A tyrosine marked the site studied here, lying on a helix among the arginines and hydrophobic side chains of the regulatory protein RecX from Balneatrix alpica. The starting design was an 87-residue minibinder with three helices. All structures and outcomes were computed rather than measured, and every verdict on binding came from a prediction of the interface.

The target sequence, which may represent one domain of the protein, was: MNEQSNQQSNQQSNQQSNQQSEQELYRYLLEHGVSLLGRRDYGETELARRLAQALLKRLRPSRSAKSQSVSQREPWSEASALQEEQDSLSYAEQVQPALSEQSQQQLIAQVVTRLQELGYLDDQRAARANVRQAVARGQGPLRIKAALQQKALPLEELQGEEAPADWLAQARAVRERRFGKALPTEVKEKAKQLRFLLYRGFNMQQALSALQQSEWDEWDD

The starting binder sequence was: SKKSERQKIYTVLVIESYEKGFDEYSKKGDFDDDEEEDDEDFEKLMEFVMKALKETIDDANEKGELNGDDDDIEEFMEELYKLFFKR

Co-folded model of the target and the binder:
Amino acid sequence: MNEQSNQQSNQQSNQQSNQQSEQELYRYLLEHGVSLLGRRDYGETELARRLAQALLKRLRPSRSAKSQSVSQREPWSEASALQEEQDSLSYAEQVQPALSEQSQQQLIAQVVTRLQELGYLDDQRAARANVRQAVARGQGPLRIKAALQQKALPLEELQGEEAPADWLAQARAVRERRFGKALPTEVKEKAKQLRFLLYRGFNMQQALSALQQSEWDEWDD
Amino acid sequence: SKKSERQKIYTVLVIESYEKGFDEYSKKGDFDDDEEEDDEDFEKLMEFVMKALKETIDDANEKGELNGDDDDIEEFMEELYKLFFKR
Repeated sequence: MNEQSNQQSNQQSNQQSNQQSEQELYRYLLEHGVSLLGRRDYGETELARRLAQALLKRLRPSRSAKSQSVSQREPWSEASALQEEQDSLSYAEQVQPALSEQSQQQLIAQVVTRLQELGYLDDQRAARANVRQAVARGQGPLRIKAALQQKALPLEELQGEEAPADWLAQARAVRERRFGKALPTEVKEKAKQLRFLLYRGFNMQQALSALQQSEWDEWDD
Repeated sequence: SKKSERQKIYTVLVIESYEKGFDEYSKKGDFDDDEEEDDEDFEKLMEFVMKALKETIDDANEKGELNGDDDDIEEFMEELYKLFFKR
């Protein structure tokens, strides 16, 4: 009877400890997410990946798991909470049996949802801001697409309100701003202007069209 | 005319290949908003583009979409050089 009673008491203590550990992991991930979003915009997918990496680091044992500094640290003050998080590998070992891969994914999803509710995470707003800034810098759609992809931001904003309605016209405007309205006639000058437009991220058709008279100005007669 | 149809096909291949090459270049994370463009940066980008173009041409040739031989492919590459630097 005492052995069954002790086993039931241990199960209840383990369940309560696991719930407390998940609450601490949630807070850790939320604070980490706010810190990341304060440095730059992230897409939801990239942020979730960063949170997953942080969670796995927190849960994995250290390669040097014999750290005596963990056992020698004072139990605590709030000022040392960051230092405890750096030593979190011992903490993560205590929670590993309770946190399946599915539970990890659910925890990350809860944090992502909360960051969206708080207004820190908004993929469409971040994408629109990136498109606006890149267009103002005279970048073409390939470079803007690359930046959105690298940041895991929605690509539909390339056709959104912040993007030019006509990328061919934009390429011409960007060329004219840099080089003047006169079209190049010399091969070296054409090559220079073509390189500029291509590196700005205009595609080949847009860049070549910007070096020629528009269709309205073309005479075939 | 047959030359006009081949030129349209080649134009599509160049457009696709540049976008492929640009995408591969971008995955290396080399764009820096604070640095000015220089010829070395463009040449690195063009290495990715020319690799993608060769793959695209080889694929299209294997499928019979080019209807050309090695001389036709060489002429295309020469016209591409002129297109990059003479227009």

Residues numbered up to 87 below belong to the binder, and those with higher numbers to the target. Initially, the binder's first helix lay against L142, L198 and M204, while its second helix and the preceding loop gathered around the tyrosine, Y199. Each variant was made from the best design so far, termed the baseline, and compared with it.

The first variant combined Y18→L and E37→Y. In the first helix, Y18 had rested against L142, L198 and M204 and hydrogen-bonded to the L198 backbone; in the second, E37 had touched Y199 and formed salt bridges with R143 and R200. The predictions suggested that the pair rendered the binder less potent. The pose shifted, L18 reached only L142, and Y37 kept only the Y199 contact. Lost polar interactions may have contributed, although neither mutation could be blamed individually.

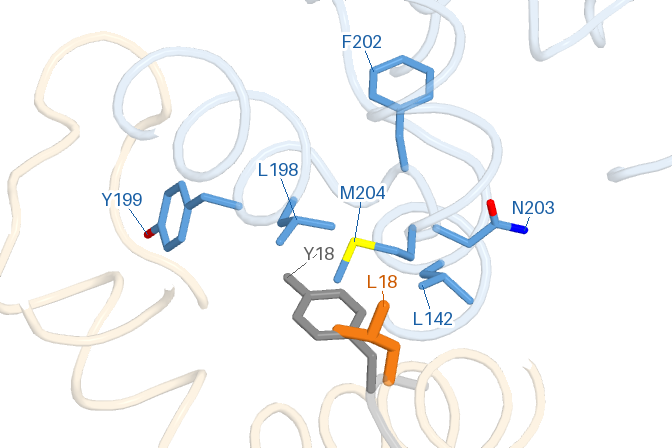
Y18→L is shown with L142, L198 and M204, with the old side chain in gray, the new one in orange and target residues in blue. Each close-up shows one of several predicted models, with close polar atoms joined by dashes; the discussion ignores those that don't recur across predictions.

The next variant carried F31→Q and R87→V. The loop residue F31 had lain against R143 and Y199, whereas the terminal R87 had no consistent partner. In their presence, predicted binding appeared diminished. No reliable pose emerged, so removal of the aromatic ring from beside Y199 remained only a plausible explanation.

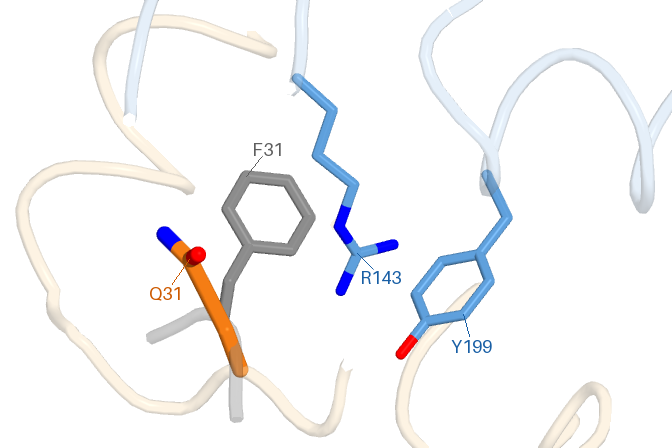
F31→Q is shown with R143 and Y199 of the target.

S26→G and F85→W altered a first-helix residue that grazed A146 and a third-helix residue without a stable contact. The computed outcome was a steep decline. The variant could not be placed with confidence, and the sparse original contacts did not explain why, although glycine can destabilize a helix.

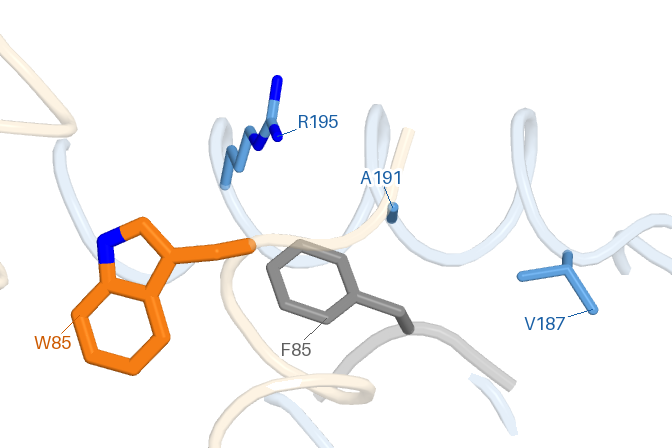
F85→W is shown near V187, A191 and R195, with the variant laid onto the earlier design's pose.

D41→K reversed the charge of a second-helix residue that leaned on Y199. Compared with the baseline, it produced tighter predicted binding and was carried forward. K41 still touched Y199, and new hydrogen bonds linked D33 to Q139 and E35 to R143 and Y199, while E37 lost its salt bridges. Lysine's long hydrocarbon stem may have suited the ring better than a short carboxylate, or its charge may have eased repulsion within this very acidic stretch of the binder.

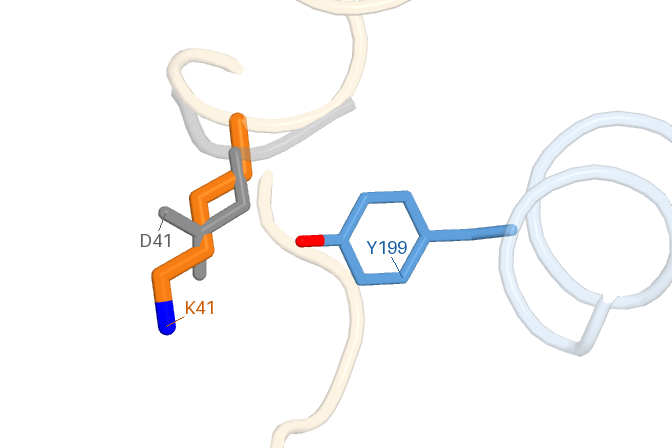
D41→K is shown beside Y199 of the target.

L45→K was then modelled one helical turn further on, where leucine had also packed against Y199. It appeared to impair predicted binding severely, and no dependable pose was found. Because this mutation stood alone, it suggested that position 45 needed a nonpolar side chain, perhaps because a charge there would be partly buried.

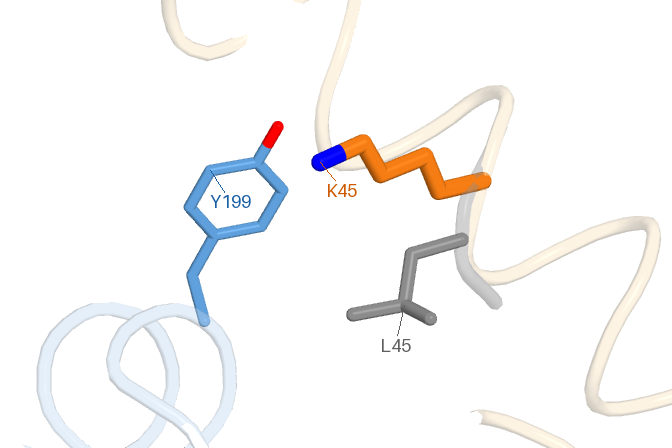
L45→K is shown beside Y199, with the variant laid onto the earlier design's pose.

D38→M, in the second helix, and K86→A, in the terminal loop, replaced residues with no persistent target contact. Together they were expected to make the binder more potent, and the variant became the baseline. M38 settled against F196 and Y199, while A86 brushed V187, K188, A191 and R195. The pose shifted, pairing D33 with R143 and E35 with R178, although Y25 left Y199. Methionine plausibly supplied a greasy surface for the aromatic rings, and alanine removed a positive charge near basic residues, but their contributions were not separated.

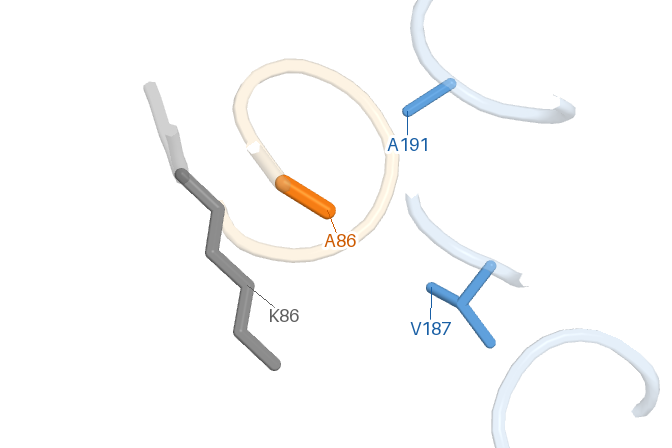
K86→A is shown with V187 and A191 of the target.

Another variant joined E19→Q, M38→Q, F76→N and F85→W. E19 had touched L142 and hydrogen-bonded to N203, M38 had covered F196 and Y199, and in the third helix F76 had met W216 while F85 skimmed R195. With these mutations, computed binding appeared greatly weakened. Q19 retained only L142 and Q38 only Y199, while N76 and W85 held no lasting contact and L80 also left W216. Polar replacements probably served the aromatic surfaces poorly, though F85→W had now featured in two large losses.

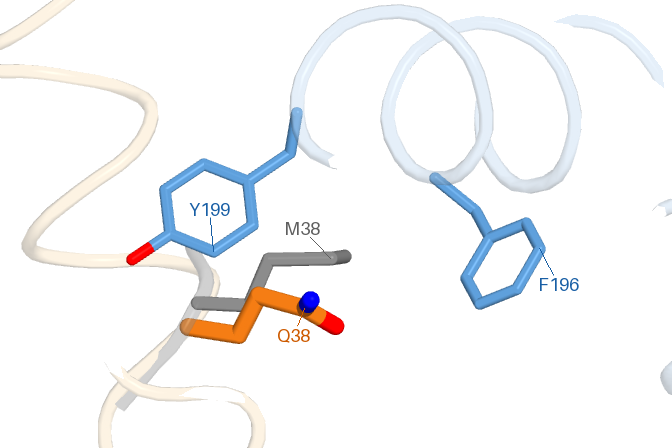
M38→Q is shown with F196 and Y199 of the target.

Y18→I, L80→R, F84→D and A86→W were introduced together. Y18 had its original contacts, L80 lay on W216, and A86 lightly touched the target; F84 covered L194, L198 and M204, with its backbone hydrogen-bonded to R195. The predicted result was a decline. In a shifted pose, I18 reached only M204, and D84 and W86 were disengaged, although R80 stayed on W216 and bonded to the backbone there and at E215. A carboxylate facing a hydrophobic patch was one possible cause among several.

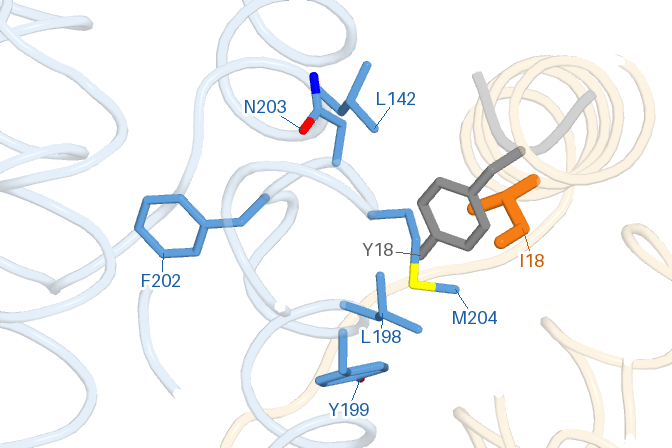
Y18→I is shown with L142, L198 and M204 of the target.

D30→P changed a loop residue at the edge of Y199, and L83→F enlarged a third-helix residue resting on L194, W216 and W219. The pair gave predicted binding roughly equivalent to the baseline and was not retained. F83 kept the same partners, while P30 had none. Y25 returned to Y199 as D32 and F42 lost their contacts with it, so gains and losses may have cancelled.

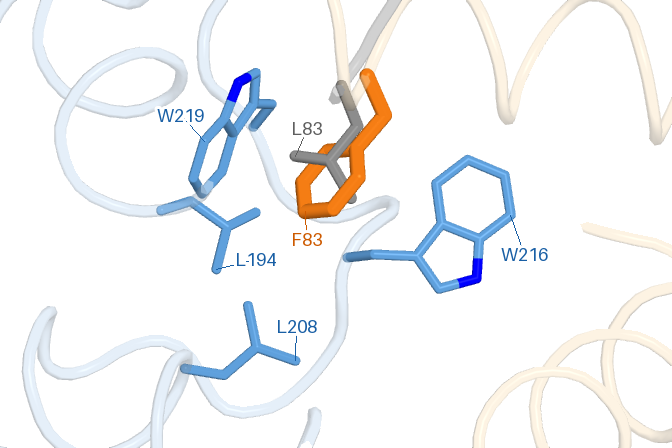
L83→F is shown with L194, W216 and W219 of the target.

The next model contained D33→E, lengthening the loop residue salt-bridged to R143, and L80→Q, replacing a leucine on W216. The combination appeared to weaken computed binding sharply. E33 only grazed Q139 and R143, Q80 made no regular contact, and F76 and L83 slipped off W216 and W219, respectively. Preserving the charge had not preserved the salt bridge, and glutamine probably offered tryptophan a poorer surface than leucine.

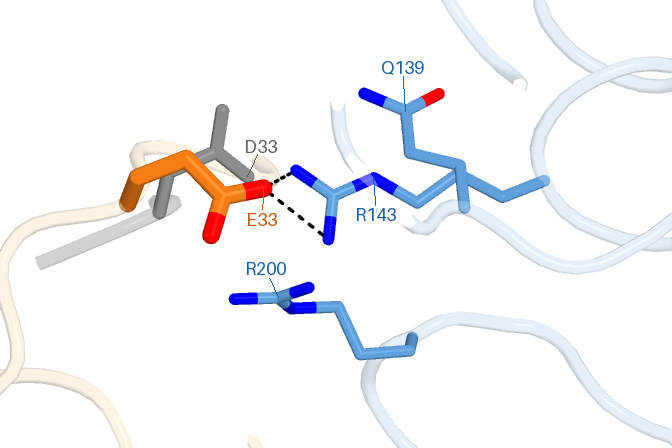
D33→E is shown with Q139, R143 and R200 of the target.

Y18→V again removed the ring spanning L142, L198 and M204, this time alongside G29→S in a loop position clear of the target. The predictions indicated a binder of about equal potency, and the baseline stood. V18 scarcely reached L198, and S29 remained free. The tyrosine therefore seemed dispensable in this setting despite its extensive packing, and the earlier losses involving position 18 may have owed much to the accompanying mutations.

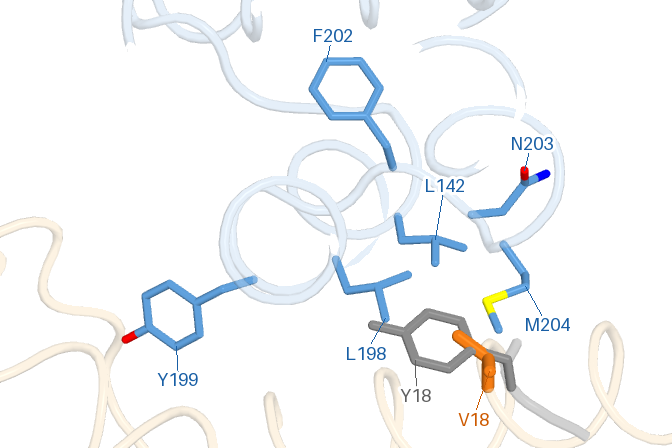
Y18→V is shown with L142, L198 and M204 of the target.

T11→I, K41→Y, L83→F and A86→S were then combined. T11, in the first helix, had touched W216; K41 lay on Y199, L83 on L194 and both tryptophans, and A86 at the margin of the site. Predicted binding appeared strongly diminished. The pose moved, none of the new residues held a contact, and the salt bridge from E35 to R178 disappeared. Since L83→F had been tolerated earlier, the other mutations or their combination seemed more likely responsible.

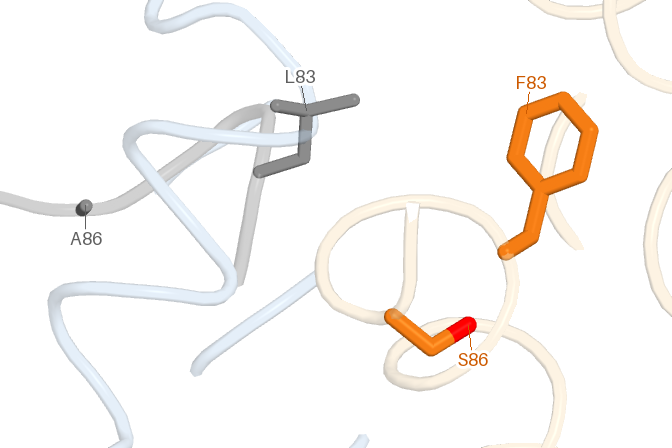
L83→F and A86→S are shown with the old binder laid onto the new pose and no target residue close enough to be drawn.

A further variant comprised K8→R, D32→T, D39→E and F84→T. K8, in the first helix, had no steady partner, the backbone of loop residue D32 bonded to Y199, and D39, in the second helix, paired with R195. F84 covered L194, L198 and M204. The computed outcome was an improvement, and all four mutations entered the baseline. R8 remained unengaged, E39 kept the salt bridge, and T32 added packing against Y199 to the backbone bond. T84 retained only the backbone bond to R195, while V14 took up contact with M204. Threonine's methyl group at position 32 may have helped, but no mutation was isolated; evidently the ring at position 84 could be spared.

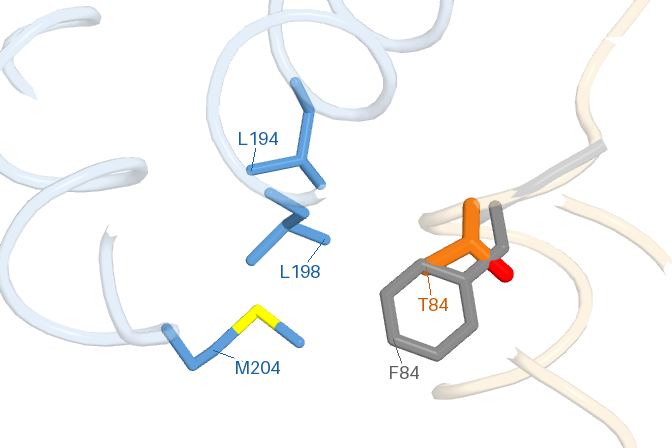
F84→T is shown with L194, L198 and M204 of the target.

T11→V exchanged a hydroxyl for a methyl group in a residue that by then only skirted W216. Relative to the baseline, it produced about the same predicted binding and was set aside. V11 packed against W216 and W219, but F76 lost the former and L83 the latter, suggesting that contacts had merely been redistributed.

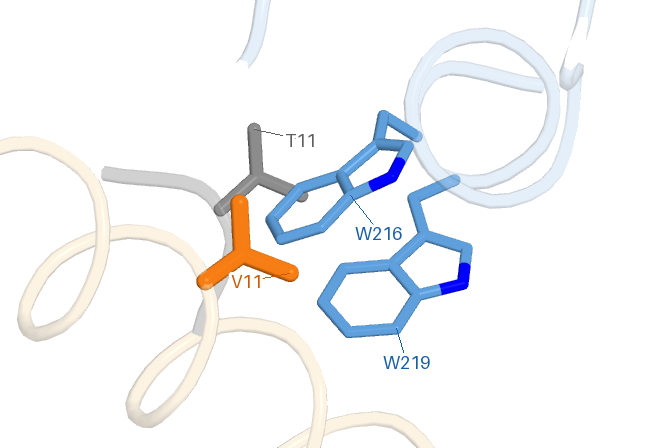
T11→V is shown with W216 and W219 of the target.

E35→S, E39→T, L83→F and R87→P were also modelled together. The second-helix glutamates had paired with R178 and R195, respectively, and L83 had rested on L194 and W219. R87 had bonded through its backbone to K188, while lying near the like-charged R195. The set appeared to impair predicted binding greatly. None of the replacements kept a stable contact, and V14 and F76 left W216. Removing both acidic partners of the arginines was a likely contributor, though not separately tested.

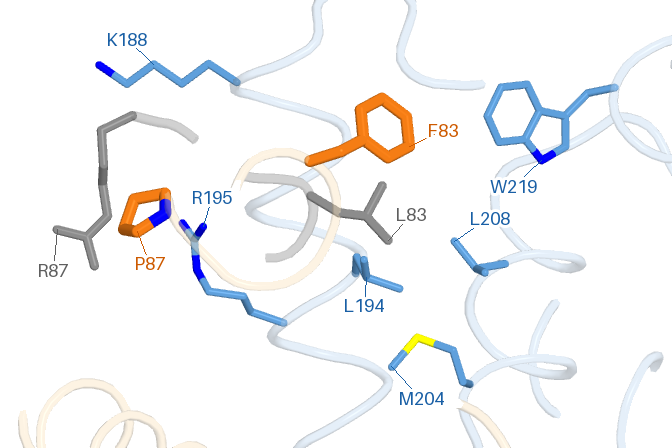
L83→F and R87→P are shown with K188, L194, R195 and W219 of the target.

The best design overall carried K8→R, D32→T, D38→M, D39→E, D41→K, F84→T and K86→A. It had a confidently modelled interface and was predicted to bind far better than the starting design.

Its sequence was: SKKSERQRIYTVLVIESYEKGFDEYSKKGDFTDDEEEMEEKFEKLMEFVMKALKETIDDANEKGELNGDDDDIEEFMEELYKLTFAR

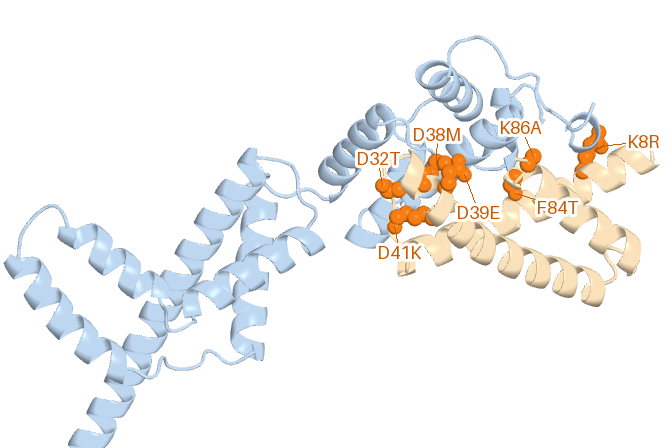
The final complex is shown with the target in pale blue, the binder in pale orange and the side chains that differ from the start as orange spheres.

Taken together, the predictions favored a binder that surrounded Y199 with nonpolar surface, supplied by F31, T32, M38, F42, L45 and the stem of K41. The clearest evidence came from single mutations, which favored lysine over aspartate at position 41 and leucine over lysine at position 45. Around this core, the preferred designs placed acidic side chains at positions 33, 35 and 39, facing R143, R178 and R195, and hydrophobic ones at 76, 80 and 83, against W216, W219 and L194. F22 covered L142 and R143, whereas large rings at positions 18 and 84 appeared optional. The predictions argued against a charge at position 45 and, less conclusively because the mutations came in groups, against polar residues at 31, 38, 76 and 80, tryptophan at 85, and loss of the salt bridges to the target's arginines.